# A nanobody interface on a bacterial helix-turn-helix protein

The surface considered here is formed by the amino terminus, the first helix, and a later loop and helix of a bacterial HTH cro/C1-type domain-containing protein. A nanobody covers it, mainly with its loops CDR1, CDR2 and CDR3. All structures and binding effects described here are computed, and none is an experimental result.

Target sequence: MKTTFGEYIRLLRNKNELTLTQLAAKLDLDSANLSKIENGKRDFDEKRLPKLAKIFKLNLTELRNEYVTDQIGKHIYETNCTKQLLQVAEEKAEYRRKLNKTLQA

Starting nanobody: EVKLVESGGGLVQPGGSLRLSCAASGSVNGLLTTGWYRQTPGKQRDLVADIDLRDTINYGDSVKGRFTISRDNTKNTVYLQMNSLKPEDTAVYYCYGRLNSGKEYWGQGTQVTVSS

Predicted structure:
Amino acid sequence: MKTTFGEYIRLLRNKNELTLTQLAAKLDLDSANLSKIENGKRDFDEKRLPKLAKIFKLNLTELRNEYVTDQIGKHIYETNCTKQLLQVAEEKAEYRRKLNKTLQA
Amino acid sequence: EVKLVESGGGLVQPGGSLRLSCAASGSVNGLLTTGWYRQTPGKQRDLVADIDLRDTINYGDSVKGRFTISRDNTKNTVYLQMNSLKPEDTAVYYCYGRLNSGKEYWGQGTQVTVSS
Repeated sequence: MKTTFGEYIRLLRNKNELTLTQLAAKLDLDSANLSKIENGKRDFDEKRLPKLAKIFKLNLTELRNEYVTDQIGKHIYETNCTKQLLQVAEEKAEYRRKLNKTLQA
Repeated sequence: EVKLVESGGGLVQPGGSLRLSCAASGSVNGLLTTGWYRQTPGKQRDLVADIDLRDTINYGDSVKGRFTISRDNTKNTVYLQMNSLKPEDTAVYYCYGRLNSGKEYWGQGTQVTVSS
């Protein structure tokens, strides 16, 4: 099953029989803002992930993975990123890991 | 953590019916897919049926039209209605759940025996 992060939130909300207004209140958002998030018109704020996990009794690490993979997938789609470019991006990520270890040494 | 408990197995004559239940507890809202596999001795577990958060249902080819999976979210329970049972349906039936991460949870299994 594949979802955007917003669709995932809507599926969780529907499974738990919460209205848009009820979930928005629990997240300290207005319902229009949550509606845009669910429809992919606005990004969910990563800082609210712990609250979302608490509301639905989810593992936070797994929820973060769902969020991050959606963000990466969106970037790949929006930029028409090729396999070759993804390989270069992974090499750059490895360089950053090595650079961080050197700076902390 | 998720715990899955099956019930409803037993002995039934060919052409009979059984209904299996799988009660889930723990961190159940993280489950993307819940369903049933079955295993005969010496073979791998085969998909019987599953249902996801979109209510998309998949059936194994050998059970289509005879088995029906359903879900009650208020009880966190998944059901398998098995009709027109055949001797080849004899197996241990396992409840199964899969998280977004791919982590799988399995029940202990319930024996279904179809014999005259």

Residues are numbered sequentially along each chain, without an antibody numbering scheme. Every mutation is in the nanobody, and each design is built on, and compared with, the running best.

In the starting complex, the nanobody's Leu32 and CDR2 gather around target Met1, and CDR2 also reaches Leu11 and Lys15 on the first helix. Asn29 in CDR1 hydrogen-bonds to the backbone of target Phe56, while CDR3 meets the target's Glu62 and Glu66.

## The loops along the two helices

Mutating serine 27 to arginine and serine 101 to glycine leaves predicted binding about the same, so the starting design remains the running best. Ser27 only grazes target Lys57, whereas the longer arginine hydrogen-bonds to the backbone of target Leu58. Position 101 goes from no stable contact to a faint one with target Glu66. These additions bring no evident net benefit.

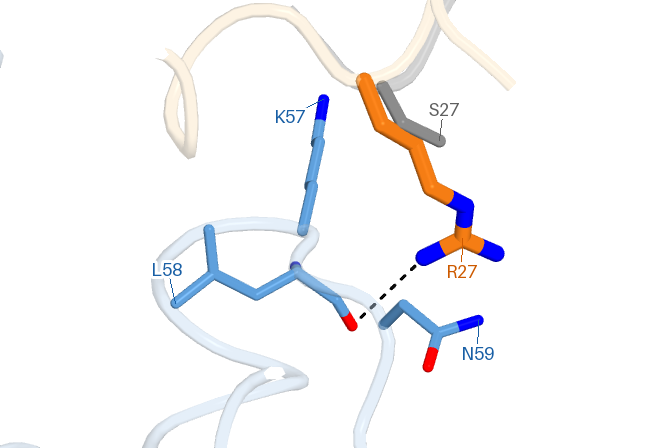
Serine 27 to arginine near target Lys57, Leu58 and Asn59, with the old side chain in gray, the new one in orange and target residues in blue. Each close-up shows one of several predicted models, with close polar atoms joined by dashes; only those that persist from model to model count as bonds in the text.

A design combining serine 27 to lysine with leucine 53 to phenylalanine is disfavored by the calculation. Leu53 normally rests against target Met1, Leu11 and Lys15, but the mutant cannot be placed with confidence. A rigid ring may fit there poorly, although the lysine could equally be responsible.

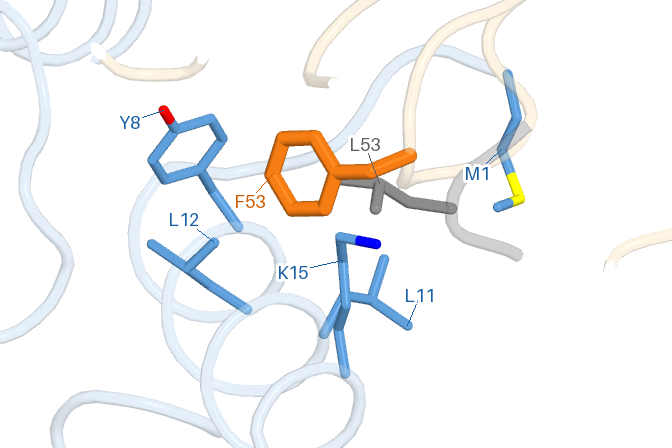
Leucine 53 to phenylalanine beside target Met1, Leu11 and Lys15.

With serine 101 to tyrosine, the nanobody is predicted to bind more tightly. Where serine makes no lasting contact, tyrosine lies against target Glu62, Asn65, Glu66 and Thr69, hydrogen-bonding to Asn65 and, through its backbone, to Glu66. Nanobody Lys103 also gains a salt bridge to target Glu62. A broad ring with a polar tip plausibly suits this polar helix face, and Tyr101 is carried forward.

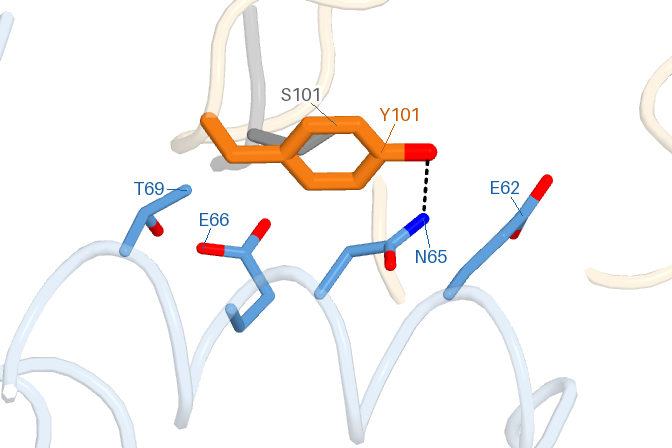
Serine 101 to tyrosine beside target Glu62, Asn65, Glu66 and Thr69, with the old binder laid onto the new pose.

## Around the amino terminus and Glu66

Changing aspartate 52 to asparagine and arginine 54 to aspartate is computed to be favorable, and both mutations enter the running best. Each position still leans on target Met1. Position 54, however, gives up its contact with target Leu11 and its salt bridge to Glu7, and the nanobody's Lys103 salt bridge also disappears. The contacts do not explain the gain, and neither mutation can be credited alone.

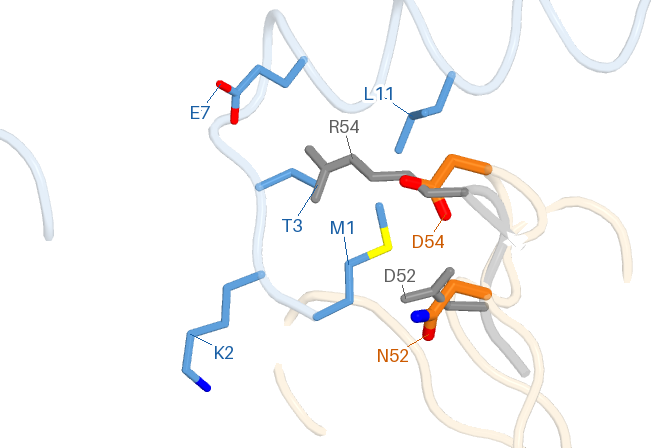
Aspartate 52 to asparagine and arginine 54 to aspartate near target Met1, Glu7 and Leu11.

The predicted effect of glycine 30 to serine with asparagine 100 to valine is strongly negative. In the running best, the Gly30 backbone hydrogen-bonds to target Tyr8, and Asn100 links target Thr3 and Glu66 through hydrogen bonds. Serine merely brushes the target, while valine offers only packing against target Tyr8 and Glu66. Nanobody Asn29 picks up contacts with target Tyr8 and Leu12, but Tyr101 loses its bond to target Asn65. The lost polar contacts probably outweigh the gains.

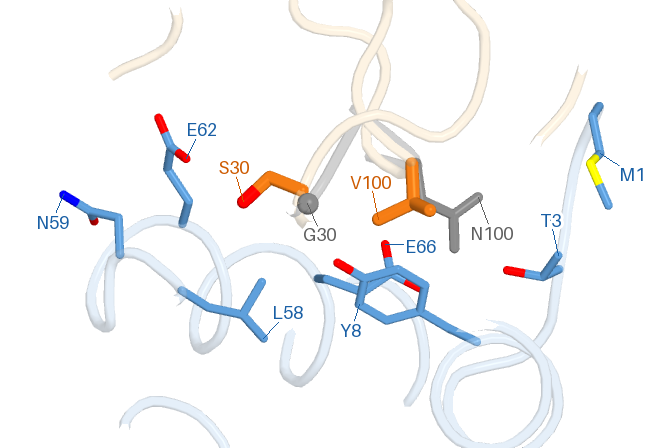
Glycine 30 to serine and asparagine 100 to valine near target Thr3, Tyr8, Glu62 and Glu66.

When aspartate 54 to threonine is paired with arginine 98 to threonine, the design is predicted to bind much more weakly. Packing of Asp54 on target Met1 gives way to glancing contacts with Met1 and Leu11, and position 98 loses its own light contact with Met1. Nanobody Asn100 gains packing on target Tyr8. A looser hold on the amino terminus may contribute, though these modest changes hardly explain so large a loss.

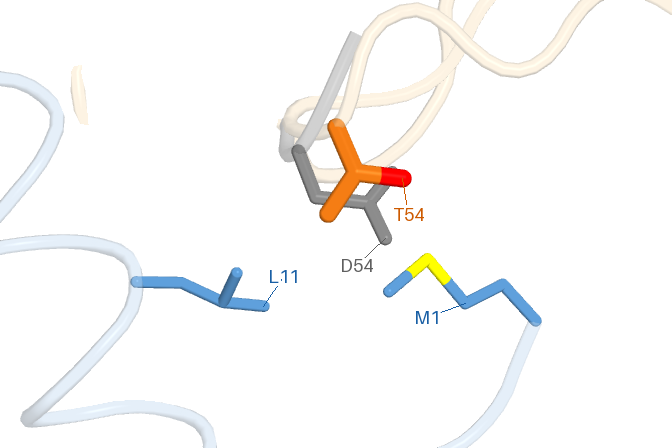
Aspartate 54 to threonine beside target Met1 and Leu11.

The calculation strongly disfavors aspartate 54 to leucine together with tyrosine 101 to threonine. No reliable pose emerges, so the new contacts are unknown. Threonine is too short to span the target helix from Glu62 to Thr69 as tyrosine does, but replacing the aspartate beside target Met1 may also matter.

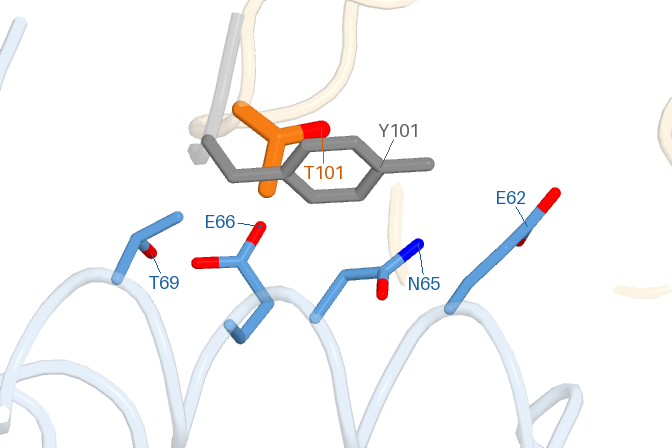
Tyrosine 101 to threonine beside target Glu62, Asn65, Glu66 and Thr69.

On its own, asparagine 52 to tyrosine is computed to be unfavorable. Tyrosine contacts target Met1 as asparagine does, but nanobody Leu32 and Asp54 both lose their packing on that residue. The large ring appears to exclude its neighbors from a shared contact.

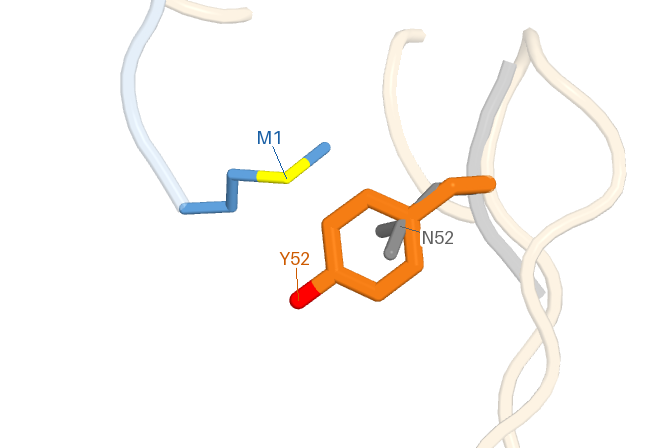
Asparagine 52 to tyrosine beside target Met1.

For serine 27 to tyrosine with asparagine 100 to arginine, the predicted effect is large and negative. Tyr27 replaces faint contacts with target Asn59 and Glu62 by packing on Lys57 and Leu58. Arg100 forms a salt bridge with target Glu66 and bonds to Thr3 and the Met1 backbone, but lacks asparagine's bond to the Thr3 backbone. CDR1 gains bonds to target Lys15 and Asn16, while nanobody Gly30, Asn52 and Leu99 lose contacts. The pattern suggests a shift into a poorer overall fit.

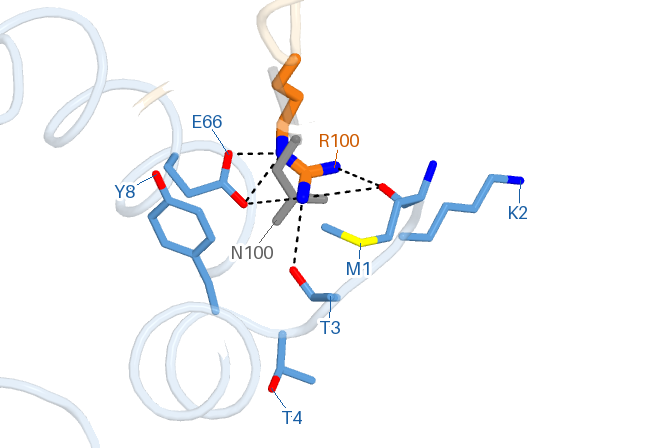
Asparagine 100 to arginine near target Met1, Thr3 and Glu66.

## The first helix and the CDR3 tip

The design carrying threonine 34 to glutamate and leucine 53 to methionine is favored by the calculation and becomes the running best. Position 34 has no persistent target contact before or after. Methionine keeps leucine's contacts with target Leu11 and Lys15 and adds Leu12. Its flexible, unbranched chain may follow this hydrophobic patch more closely, although an indirect contribution from Glu34 cannot be excluded.

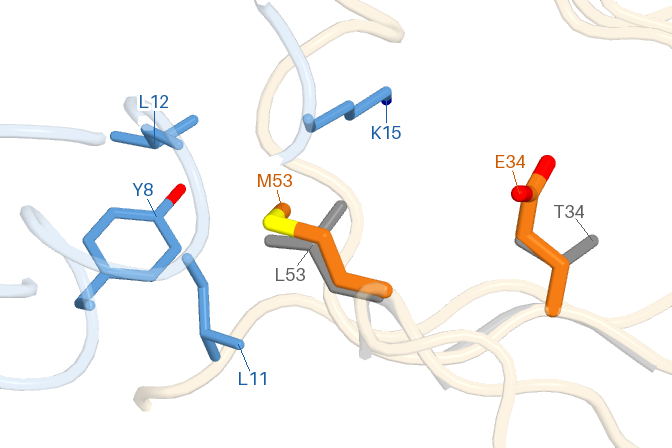
Leucine 53 to methionine and threonine 34 to glutamate, with target Leu11, Leu12 and Lys15.

Reverting asparagine 52 to aspartate and tyrosine 101 to serine gives weaker predicted binding. Position 52 stays against target Met1. Serine retains contact with target Asn65 and Glu66 but loses Glu62, Thr69 and tyrosine's hydrogen bonds. This agrees with the earlier gain from tyrosine, though the aspartate's share is unresolved.

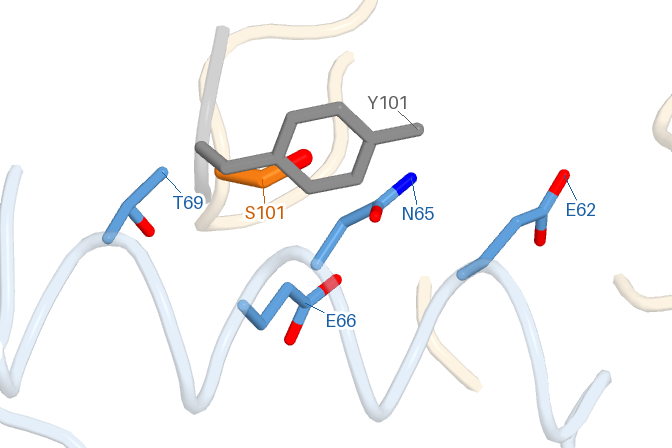
Tyrosine 101 to serine beside target Glu62, Asn65, Glu66 and Thr69.

Asparagine 29 to phenylalanine, combined with tyrosine 101 to leucine, is computed to be highly unfavorable. Phenylalanine packs on target Phe56 but cannot reproduce asparagine's hydrogen bond to its backbone. Leucine keeps only target Thr69 from tyrosine's footprint. Hydrophobic bulk seems a poor substitute for polar recognition at one or both sites.

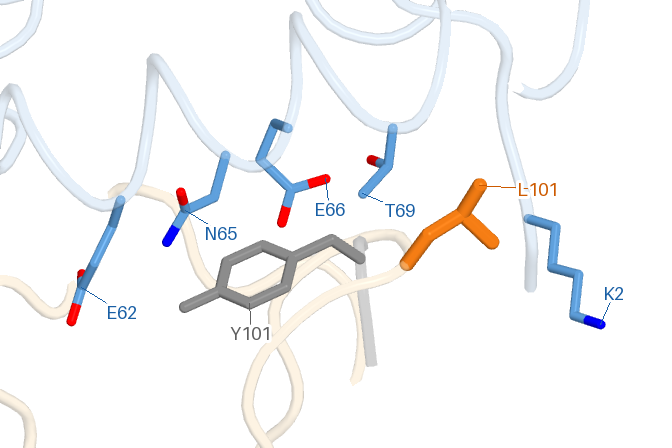
Tyrosine 101 to leucine beside target Glu62, Asn65, Glu66 and Thr69.

The calculation disfavors asparagine 29 to tyrosine with asparagine 100 to valine. Tyr29 lies against target Lys57 instead of bonding to the Phe56 backbone. Val100 packs on target Tyr8 and Glu66 and keeps its backbone bond to Glu66, but the link to Thr3 is gone. Nanobody Ser27 also loses the hydrogen bond to target Glu62 that it makes in the running best. Again, trading hydrogen bonds for packing is the likely cost.

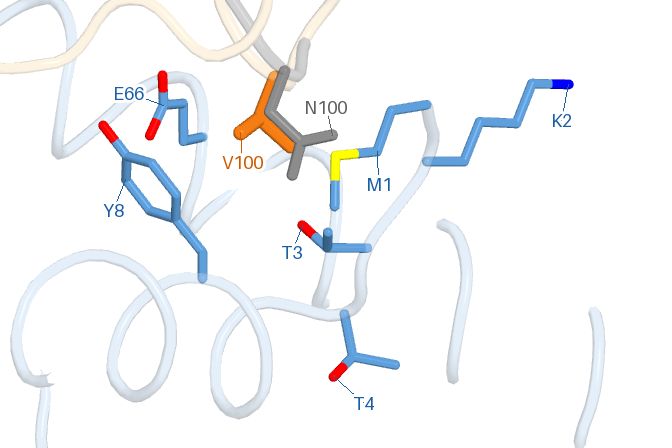
Asparagine 100 to valine near target Thr3, Tyr8 and Glu66.

Made alone, asparagine 100 to arginine is predicted to weaken binding greatly. Arginine again exchanges the bond to the target's Thr3 backbone for one to the Met1 backbone and forms a salt bridge with Glu66. CDR1 again gains bonds to target Lys15 and Asn16, while nanobody Ser27, Gly30 and Asn52 lose their contacts. Since the rearrangement recurs without Tyr27, the long arginine itself probably displaces the loops.

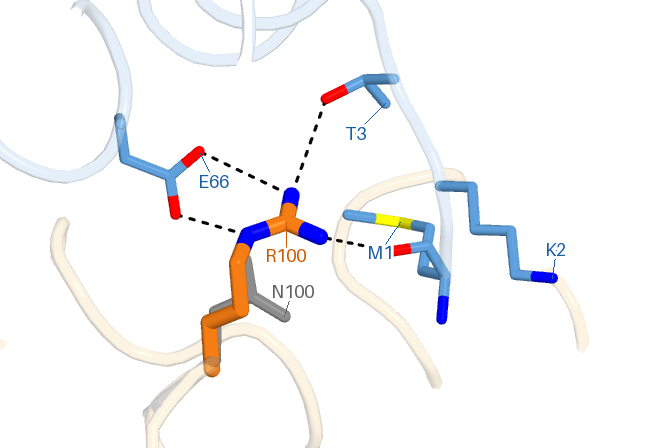
Asparagine 100 to arginine near target Met1, Thr3 and Glu66, with the old binder laid onto the new pose.

## CDR2 and the length of CDR3

Aspartate 54 to lysine has a negative predicted effect. Lysine keeps the contact with target Met1 and adds Leu11, and nanobody Asn100 and Lys103 gain contacts too. However, nanobody Met53 loses target Leu12 and Lys15, and Ser27 loses its bond to target Glu62. The longer, positive side chain may draw CDR2 out of its seat on the first helix.

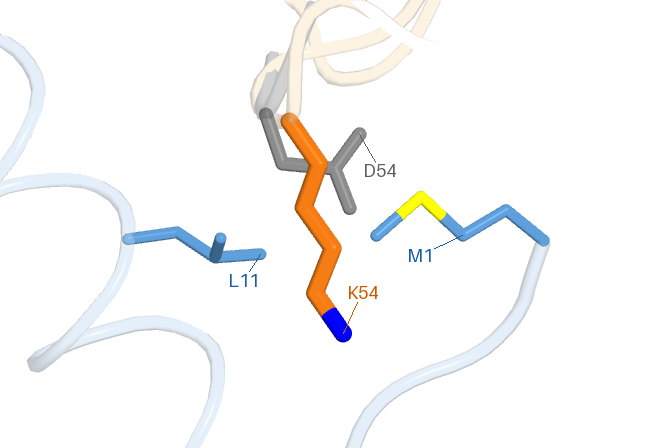
Aspartate 54 to lysine beside target Met1 and Leu11.

Predicted binding is essentially unchanged by aspartate 55 to glycine, which is not carried forward. Neither residue makes sustained contact with the target, which probably explains the tolerance.

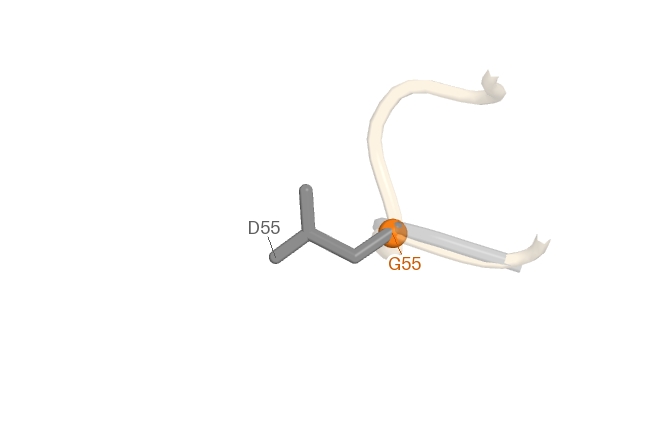
Aspartate 55 to glycine, with no target residue close enough to be drawn.

Asparagine 100 to lysine is strongly disfavored by the calculation. Lysine preserves the bond to the target's Thr3 backbone and its own backbone bond to Glu66, packs more widely, and forms a salt bridge with target Asp70. Yet asparagine's bonds between side chains with target Thr3 and Glu66 vanish, as does a bond from nanobody Arg98 to the target's Met1 backbone. As with arginine, added charge does not appear to compensate for the geometry of the short amide.

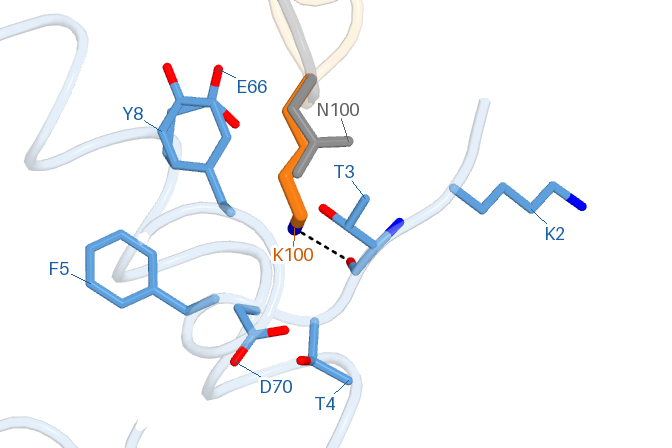
Asparagine 100 to lysine near target Thr3, Tyr8, Glu66 and Asp70.

Tyrosine 105 to tryptophan is computed to be roughly neutral and is not retained. Tyrosine's hydrogen bond to target Glu62 dwindles to a slight contact, and nanobody Ser27 loses its bond to the same residue. Nanobody Tyr101 and Lys103 gain a hydrogen bond and a salt bridge there, respectively, suggesting that this glutamate can exchange partners at little cost.

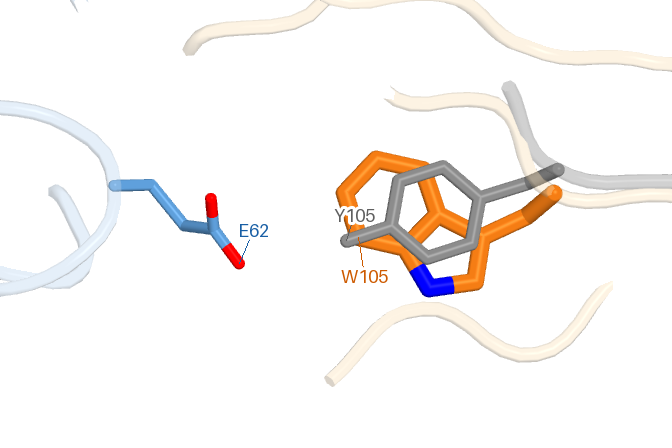
Tyrosine 105 to tryptophan beside target Glu62.

## The complete interface

The best design overall carries threonine 34 to glutamate, aspartate 52 to asparagine, leucine 53 to methionine, arginine 54 to aspartate and serine 101 to tyrosine. It is predicted to bind much more tightly than the starting nanobody, with moderate confidence in the modelled interface.

Final nanobody: EVKLVESGGGLVQPGGSLRLSCAASGSVNGLLTEGWYRQTPGKQRDLVADINMDDTINYGDSVKGRFTISRDNTKNTVYLQMNSLKPEDTAVYYCYGRLNYGKEYWGQGTQVTVSS

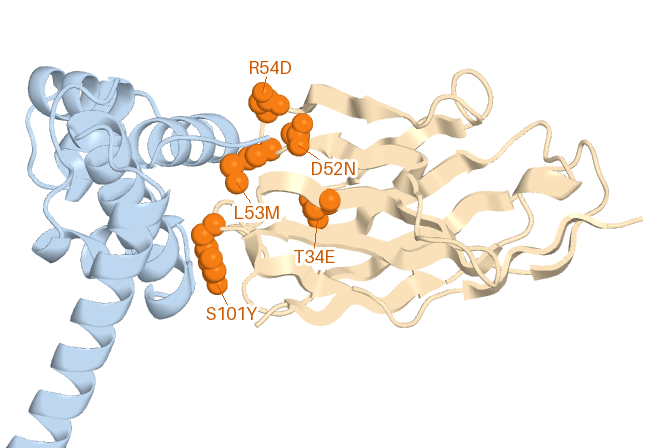
The whole final complex, with the target in pale blue, the binder in pale orange and the side chains that differ from the start as orange spheres.

The predictions most clearly favor two CDR3 residues: a compact asparagine at 100, linking target Thr3 and Glu66, and a tyrosine at 101, covering the target helix from Glu62 to Thr69. Around target Met1 they favor short polar side chains, Asn52 and Asp54. Flexible, hydrophobic Met53 appears to suit target Leu11, Leu12 and Lys15, although it is never separated from Glu34. The hydrogen bonds from nanobody Asn29 to target Phe56 and from Gly30 to target Tyr8 seem worth preserving, on the evidence of paired mutations only. Nanobody positions 55 and 105 tolerate the replacements tried.

The calculations argue against long, positive side chains at nanobody positions 54 and 100, a bulky ring at 52, and small or purely aliphatic residues at 101. On this target, a new salt bridge or extra packing is generally not predicted to help when it displaces the surrounding contacts.